The binder covers a surface of a bacterial DUF4288 domain-containing protein that is made mostly of β-strands and their neighbouring loops. Exposed backbone there offers hydrogen bonds, while aliphatic and aromatic side chains offer nonpolar contact. All structures here are generated by a model, and every effect on binding is a prediction drawn from them, not a measurement.

Target sequence: MNQEVLMPWFAASAIMFVKYKDGKQNGYPVWENVHLIEATTPEEAEQKAIKRAKEDEGDSSGSFVWNDRPATWMFAGIRKILAVSHPDLNGTQFDGAEVTFSEFEVTTEADLNALVNGEDVRILYCAD

Starting minibinder: REEILLSRDVYPPSGRNSERSPDGSSFRTRFRSEDGKVYELEYEDNQATLRELDPDTPLFPER

Predicted complex (target, then binder):
């Protein structure tokens, strides 16, 4: 008797940051976006997550501003990929979907790199 | 306004349909897919679990 084949799913955390166009990068606003990815291997999931995150780069045709400064979203890296223990998801249409995000800031480029590499890093956030 | 030390076992606060444990050691988010079902993704102990919930389950408040 055949068994239903469950495709693996992964949760990927993509780090996006705001690059200011004036060259005065005094801090790095960051969004950590969580994507659900259907893939056969973690390596495939990472590549799909990178592709999805790069599609989020941009400056809205030059109109994007952050803190009243012209800026662009840039992809910094995939911080984490975890295999997901899941029910049967056959027929769902959320491959690649961003299911949540976190917004915070890191101070330096070294902090941004530490964040992406999963190393200890201090972040700044605004609690409501 | 607040500094947090992130580490492998500490999750940042989330602003979308999410709930974080006070020490950041676990994190849950709920979302509705196009099929109308509600799902919950939970991170705990460097593991991720996705569960299907009752479609009437409320999402978490946004920040």
């Amino acid at each position: 008797m055949n068994q239903e084949v469950l495709m693996p799913w992964f949760a990927a955390s993509a780090i996006m940051f705001v690059k200011y166009k004036d060259g005065k990068q005094n801090g790095y606003p960051v969004w950590e976006n969580v994507h659900l990815i259907e893939a056969t291997t973690p390596e495939e999931a990472e590549q799909k997550a990178i592709k999805r995150a790069k599609e989020d780069e941009g400056d809205s045709s030059g109109s994007f501003v952050w803190n009243d400064r012209p800026a662009t979203w840039m992809f910094a890296g995939i911080r984490k990929i975890l295999a997901v223990s899941h029910p049967d998801l056959n027929g769902t249409q959320f491959d690649g979907a961003e299911v949540t995000f976190s917004e915070f800031e890191v101070t330096t480029e070294a902090d941004l790199n530490a964040l992406v590499n999963g190393e200890d890093v201090r972040i700044l956030y605004c609690a409501d | 306004r607040e500094e947090i030390l992130l580490s492998r076992d500490v999750y940042p606060p989330s602003g979308r349909n999410s709930e974080r444990s006070p020490d950041g050691s676990s994190f849950r988010t709920r979302f509705r897919s196009e099929d109308g079902k509600v799902y919950e993704l939970e991170y705990e102990d460097n593991q991720a679990t996705l569960r299907e919930l009752d479609p009437d389950t409320p999402l978490f408040p946004e920040r």

The binder's first strand pairs with the target strand V121–Y125. A long binder loop then passes target R79 and K80 and follows T100–F104. The later binder strands cover target L36, L82, V84, L89, F94 and V99, and the last pairs with S85. Residues numbered above 63 always belong to the target, and edits are always in the binder. Each trial is compared with the baseline, the best design so far.

Trial 1, S14M/Y39F, leaves predicted affinity about level, so the baseline stays. In the long loop, serine's hydrogen bonds to T100 and the F101 backbone give way to methionine lying against T100 and S102. On the fourth strand, phenylalanine keeps tyrosine's contacts with L89 and F94 and adds T92. Polar losses and nonpolar gains may roughly cancel.

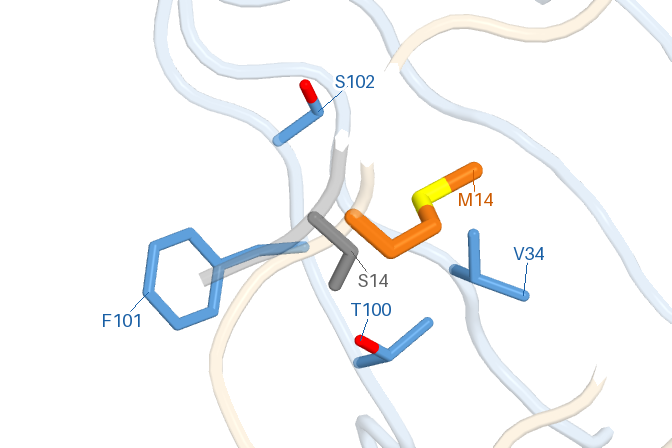
S14M near target T100, F101 and S102, with the old side chain gray, the new one orange and target residues blue. The close-ups each come from a single predicted structure, whose polar contacts are dashed; only those that persist from model to model count as bonds in the text.

Trial 2 is R1I/L50Y, and the modelled interface deteriorates sharply, with no reliable placement of the binder. Binder R1 only grazes Y125 and C126, but binder L50 pairs with the S85 backbone and rests against H86 and L89. A bulky, polar-tipped ring may suit that site poorly, though the edits cannot be separated.

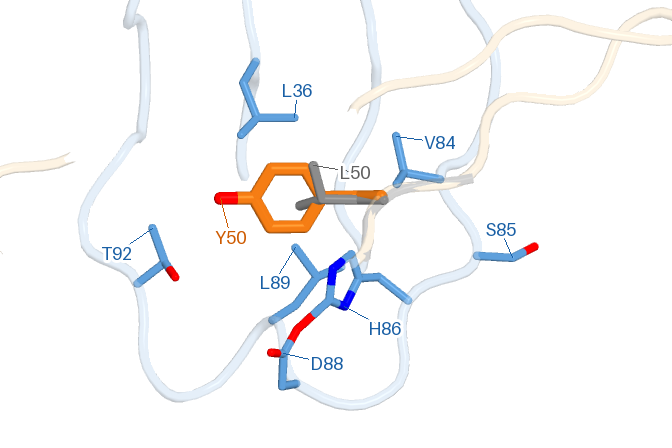
L50Y beside target S85, H86 and L89.

With L5I/L6V in trial 3, predicted affinity is essentially unchanged, and neither edit is kept. Both are β-branched substitutions, which generally suit a strand. Binder I5 adds R122 to leucine's contacts with D120 and V121, while V6 retains the backbone bond to V121 and the contact with I123.

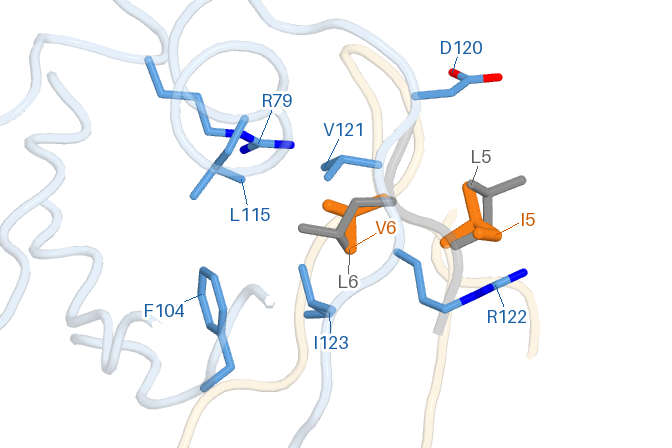
L5I and L6V along target D120, V121, R122 and I123.

Trial 4 tries E2K/L50K. Predicted affinity falls steeply, and the pose becomes uncertain. In the baseline, these positions pair with the backbones of Y125 and S85. One edit reverses a charge and the other puts a charge beside nonpolar L89; either could be responsible.

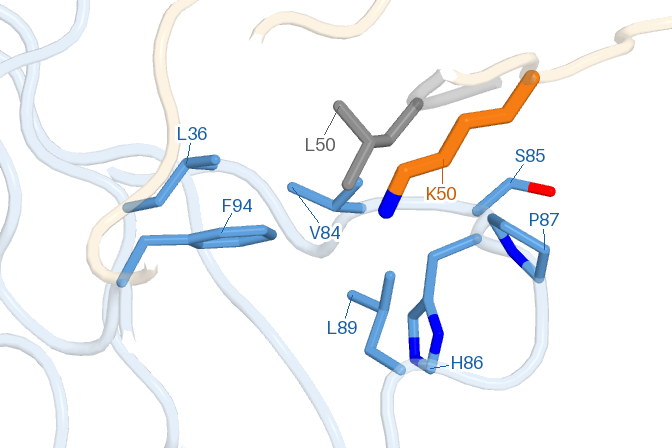
L50K near target S85, H86 and L89, with the variant overlaid on the baseline pose.

Trial 5 combines L5I/S14M/G15A, and the modelled interface improves. Binder I5 again reaches R122, and binder E3 forms a salt bridge with that arginine. Binder M14 lies along T100, F101 and S102, while A15 keeps glycine's backbone bond to F101 and adds nonpolar contact with it. Alanine may also stiffen the loop. G15A is the only edit not already seen in a neutral trial, but it is not tested alone. All three enter the baseline.

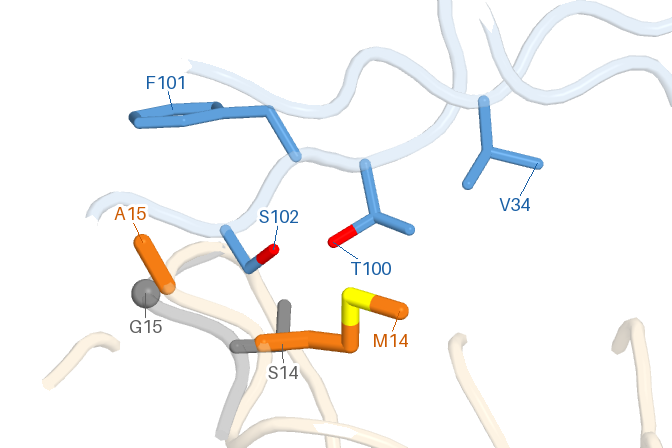
S14M and G15A against target T100, F101 and S102.

In trial 6, E2S/P13I, predicted affinity falls. Serine preserves the pairing with Y125 but loses glutamate's contact with A127. Binder P13 rests on Y125, whereas isoleucine only brushes it and S102. Nearby, binder P12 loses F104 and M14 loses T100, suggesting that the loop settles differently without this proline.

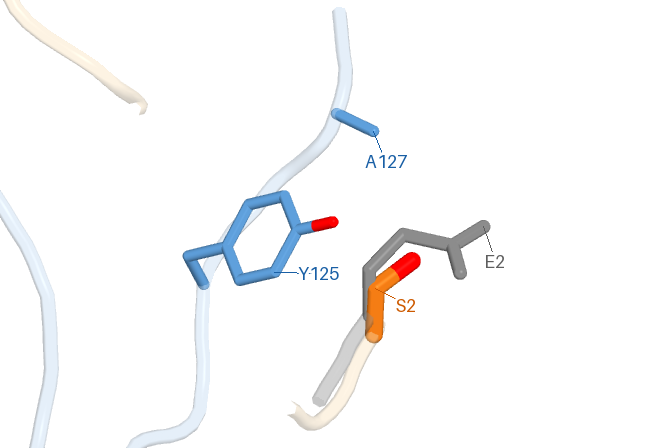
E2S beside target Y125 and A127.

Trial 7 makes P12L/F31W, and predicted affinity rises. Binder position 12 exchanges side-chain contacts with S102 and F104 for a backbone hydrogen bond to S102 and contact with Y125. Unlike proline, leucine has a backbone NH and more freedom to turn. On the third strand, tryptophan meets the same L36, F94 and V99 of the target as phenylalanine, perhaps covering them more fully. The pair is carried forward, with the credit undivided.

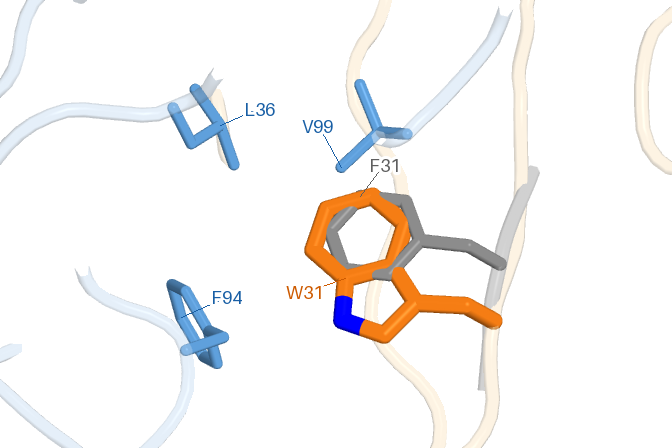
F31W against target L36, F94 and V99.

Trial 8, L6G/E34A, brings a large fall in predicted affinity. Binder L6 touches F104 and I123 and pairs with V121; glycine gives these up for a backbone bond to R79. The pose shifts, and binder E2 stops pairing with Y125. Binder E34 has only a faint contact with Q93 to lose, so the likelier cause is glycine, which lacks a side chain and supports strands poorly.

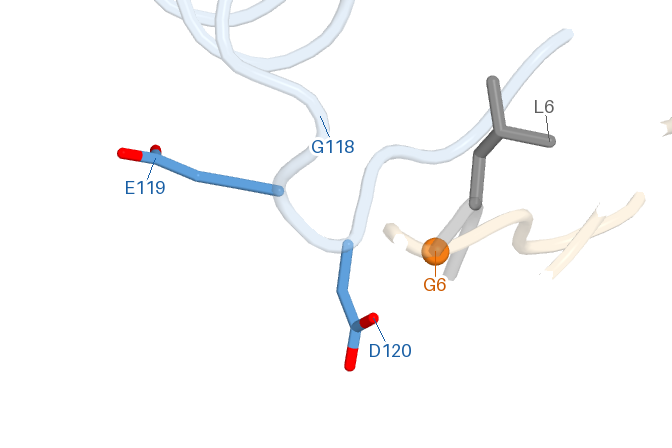
L6G near target G118, E119 and D120, with the old binder overlaid on the new pose.

For E2H/P13A in trial 9, the modelled interface deteriorates badly, and no dependable pose emerges. Baseline E2 pairs with Y125, and P13 now sits against T100. Alanine removes proline's backbone constraint, which may matter, but there are no trustworthy new contacts to test that idea.

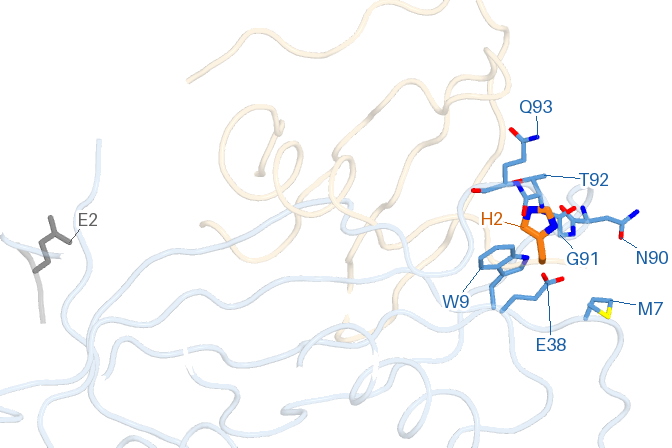
E2H with target N90, T92 and Q93, the variant superimposed on the baseline pose.

Trial 10 is V10I/P13Q, and predicted affinity falls a long way. Binder position 10 loses its backbone bond to R79, as does binder R8. Glutamine trades proline's contact with T100 for a backbone bond to S102. The loop appears to gain a hold in one place while loosening in another.

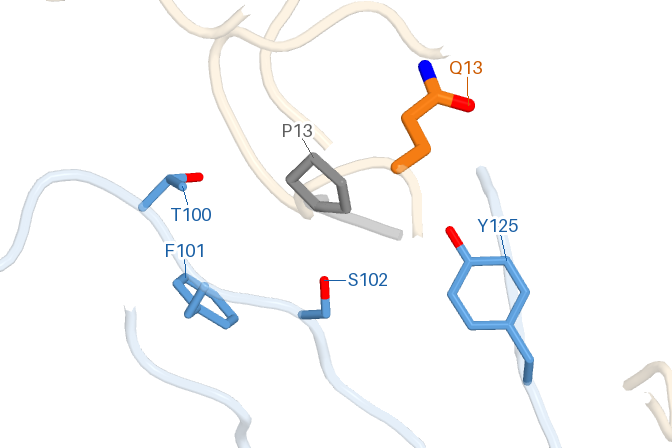
P13Q near target T100, S102 and Y125.

With S18T/E19R in trial 11, the modelled interface improves, and both second-strand edits join the baseline. Threonine hydrogen-bonds to T100 just as serine does, and position 19 has no persistent target contact before or after. The contacts do not explain the gain. Threonine's preference for strands, or the changed surface charge, might contribute.

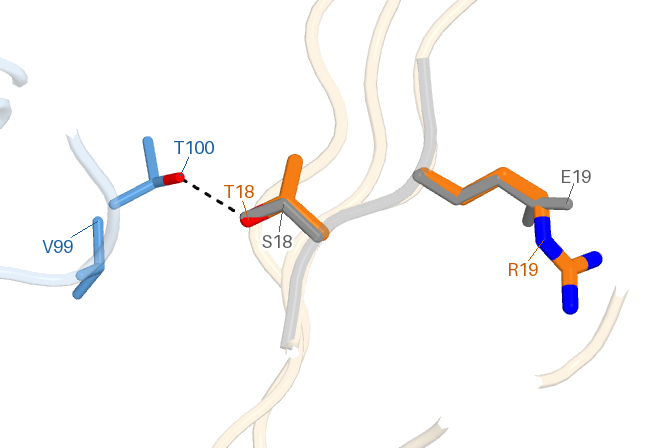
S18T and E19R near target V99 and T100.

Trial 12 introduces I4D/D9Q/A15W. Predicted affinity falls heavily. Aspartate keeps the backbone pairing with I123 but loses isoleucine's nonpolar contacts with I123 and Y125. Glutamine gives up the salt bridge between binder D9 and K80. Tryptophan, for all its size, touches F101 without keeping alanine's contact with T100. Each edit removes something, so any could contribute.

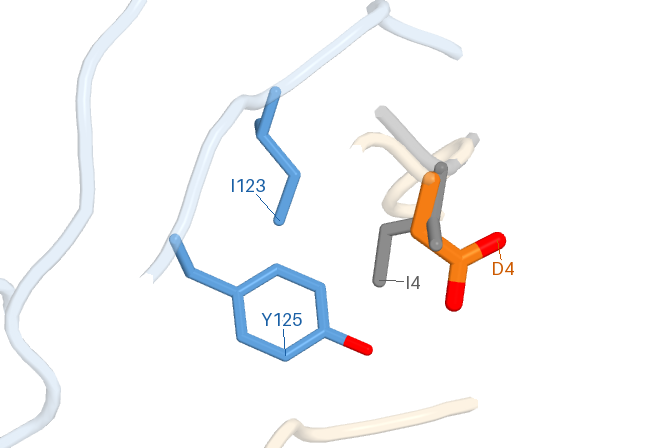
I4D beside target I123 and Y125.

Under M14H/N46F in trial 13, the modelled interface deteriorates severely, leaving the binder's position in doubt. Baseline M14 pairs with the F101 backbone and lies against F101 and E103, while binder N46 hydrogen-bonds to K80. Histidine is more rigid and polar than methionine, and phenylalanine's ring cannot replace asparagine's bond. Both are plausible costs.

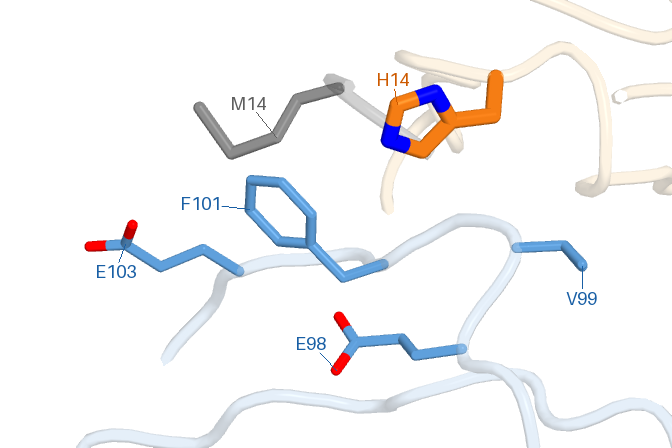
M14H near target F101 and E103, with the variant placed on the baseline pose.

Trial 14, L12E/A48P, makes predicted affinity fall sharply and yields no credible pose. Glutamate puts a charge where leucine meets Y125. On the fifth strand, binder A48 touches L82 and V84 and pairs with S85. Proline, lacking a backbone NH, would be expected to disturb such a strand, although its effect is not isolated.

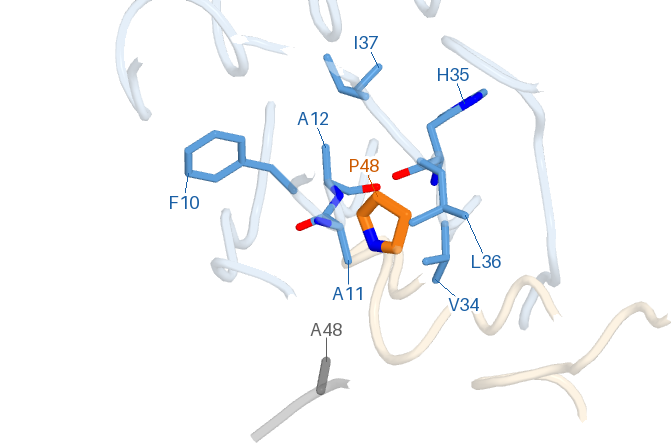
A48P with target V34, H35 and L36, the variant overlaid on the baseline pose.

Trial 15 pairs P13A/A15F, and the modelled interface deteriorates greatly, again without a settled pose. In the baseline, binder P13 touches T100, and A15 touches T100 and F101. Losing the proline while adding a large ring may keep the loop from lying along this stretch.

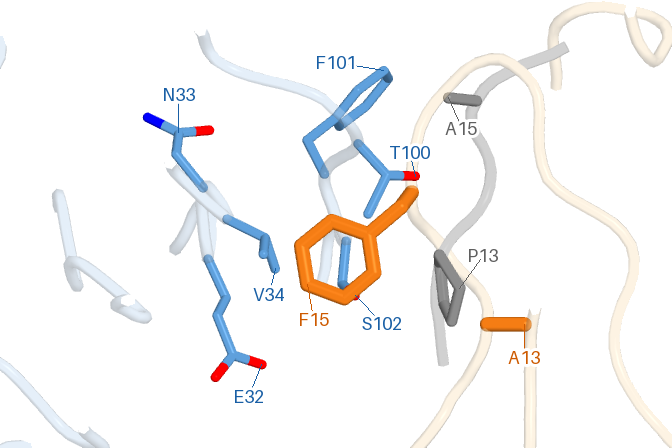
P13A and A15F near target T100, F101 and S102, with the variant superimposed on the baseline pose.

In trial 16, A15L/E34P, predicted affinity falls far below the baseline. Leucine keeps alanine's contacts with T100 and F101, but binder N17 loses its hydrogen bond to the V99 backbone. Proline drops the faint contact with Q93. These small changes hardly account for the result; crowding at 15 or strain in the loop at 34 is possible.

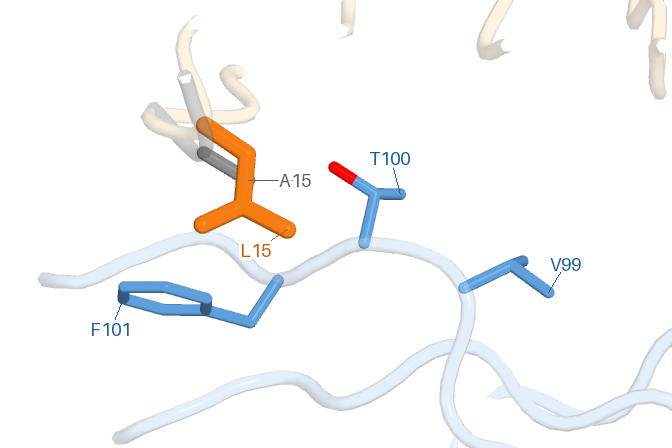
A15L against target V99, T100 and F101.

Trial 17 is E3Y/I5L/E34M. The modelled interface deteriorates markedly, and its geometry cannot be trusted. Binder E3 touches L124 and forms a salt bridge with R122, which tyrosine cannot reproduce. I5L undoes the edit that reaches that same arginine, so weaker hold around R122 is a reasonable guess. Binder position 34 has little contact to lose, yet every variant altering it fares badly.

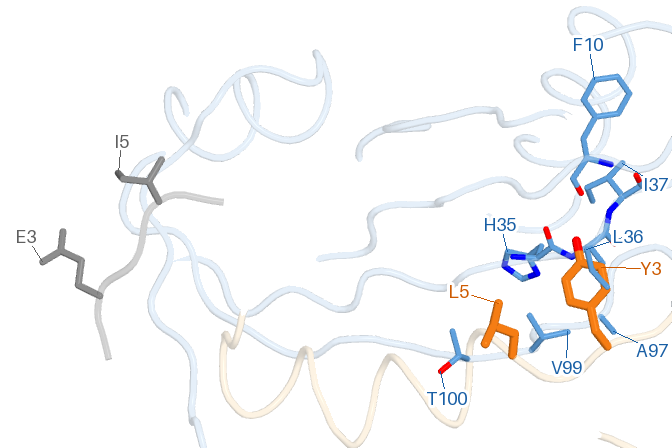
E3Y and I5L with target L36, V99 and T100, the variant placed on the baseline pose.

With S7N/P13Y/N46D in trial 18, predicted affinity falls steeply. Tyrosine hydrogen-bonds to target S13 and E32 and spreads over target V34 and T100–S102, while aspartate turns the hydrogen bond with K80 into a salt bridge. However, binder positions 7, 8 and 10 lose their backbone bonds to R79, with N7 touching D120 instead, and binder D9 loses its salt bridge to K80. The new contacts apparently cannot repay the rearrangement of the loop.

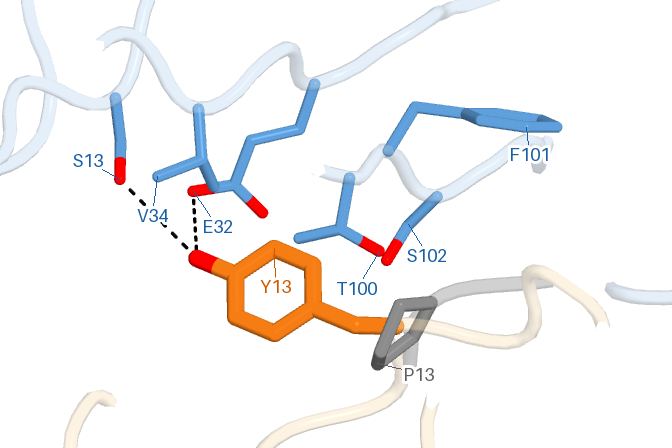
P13Y among target S13, E32, V34 and T100–S102.

Trial 19 makes R8K/L12A, and the modelled interface deteriorates strongly. Arginine's backbone bond to R79 and contact with G118 dwindle to glancing contacts for lysine, despite the conserved charge. Alanine keeps the bond to S102 but meets F104 in place of Y125. Binder M14 also stops pairing with F101, suggesting that the disturbance travels along the loop.

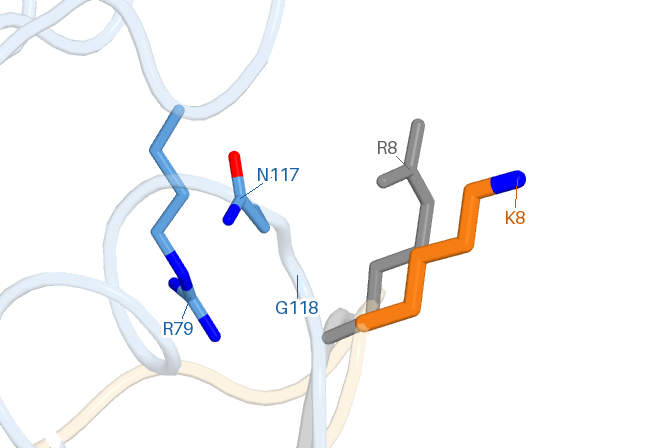
R8K near target R79, N117 and G118.

The best design overall is the baseline from trial 11, carrying L5I/P12L/S14M/G15A/S18T/E19R/F31W. Its modelled interface is confident, and its predicted affinity is far above that of the start.

Final sequence: REEIILSRDVYLPMARNTRRSPDGSSFRTRWRSEDGKVYELEYEDNQATLRELDPDTPLFPER

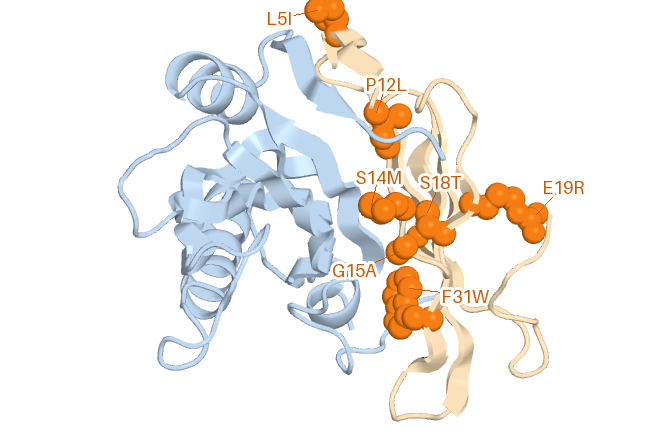
The final complex, with the target pale blue, the binder pale orange and side chains that differ from the start as orange spheres.

For this target, the predictions favor backbone pairing at both ends of the binder, backed by nonpolar side chains. Along V121–Y125, they favor glutamates at binder positions 2 and 3, the latter facing R122, and aliphatic residues at 4 to 6. Beside S85, they favor alanine at 48 and leucine at 50. Between these strands, an aromatic at 31, tryptophan in the best design, covers target L36, F94 and V99, with binder Y39 and L41 alongside.

The long loop seems to need the right shape more than extra contacts. The predictions favor R8, D9 and V10 in the binder near R79 and K80, followed by leucine at 12, proline at 13, methionine at 14 and a small alanine at 15. A hydroxyl at 18 bonds to T100, and asparagine at 46 to K80.

Since edits always come in groups, the warnings are provisional. The predictions argue against replacing binder P13 or E34, enlarging A15, putting glycine or proline in the pairing strands, and placing charge at nonpolar positions 4, 12 and 50.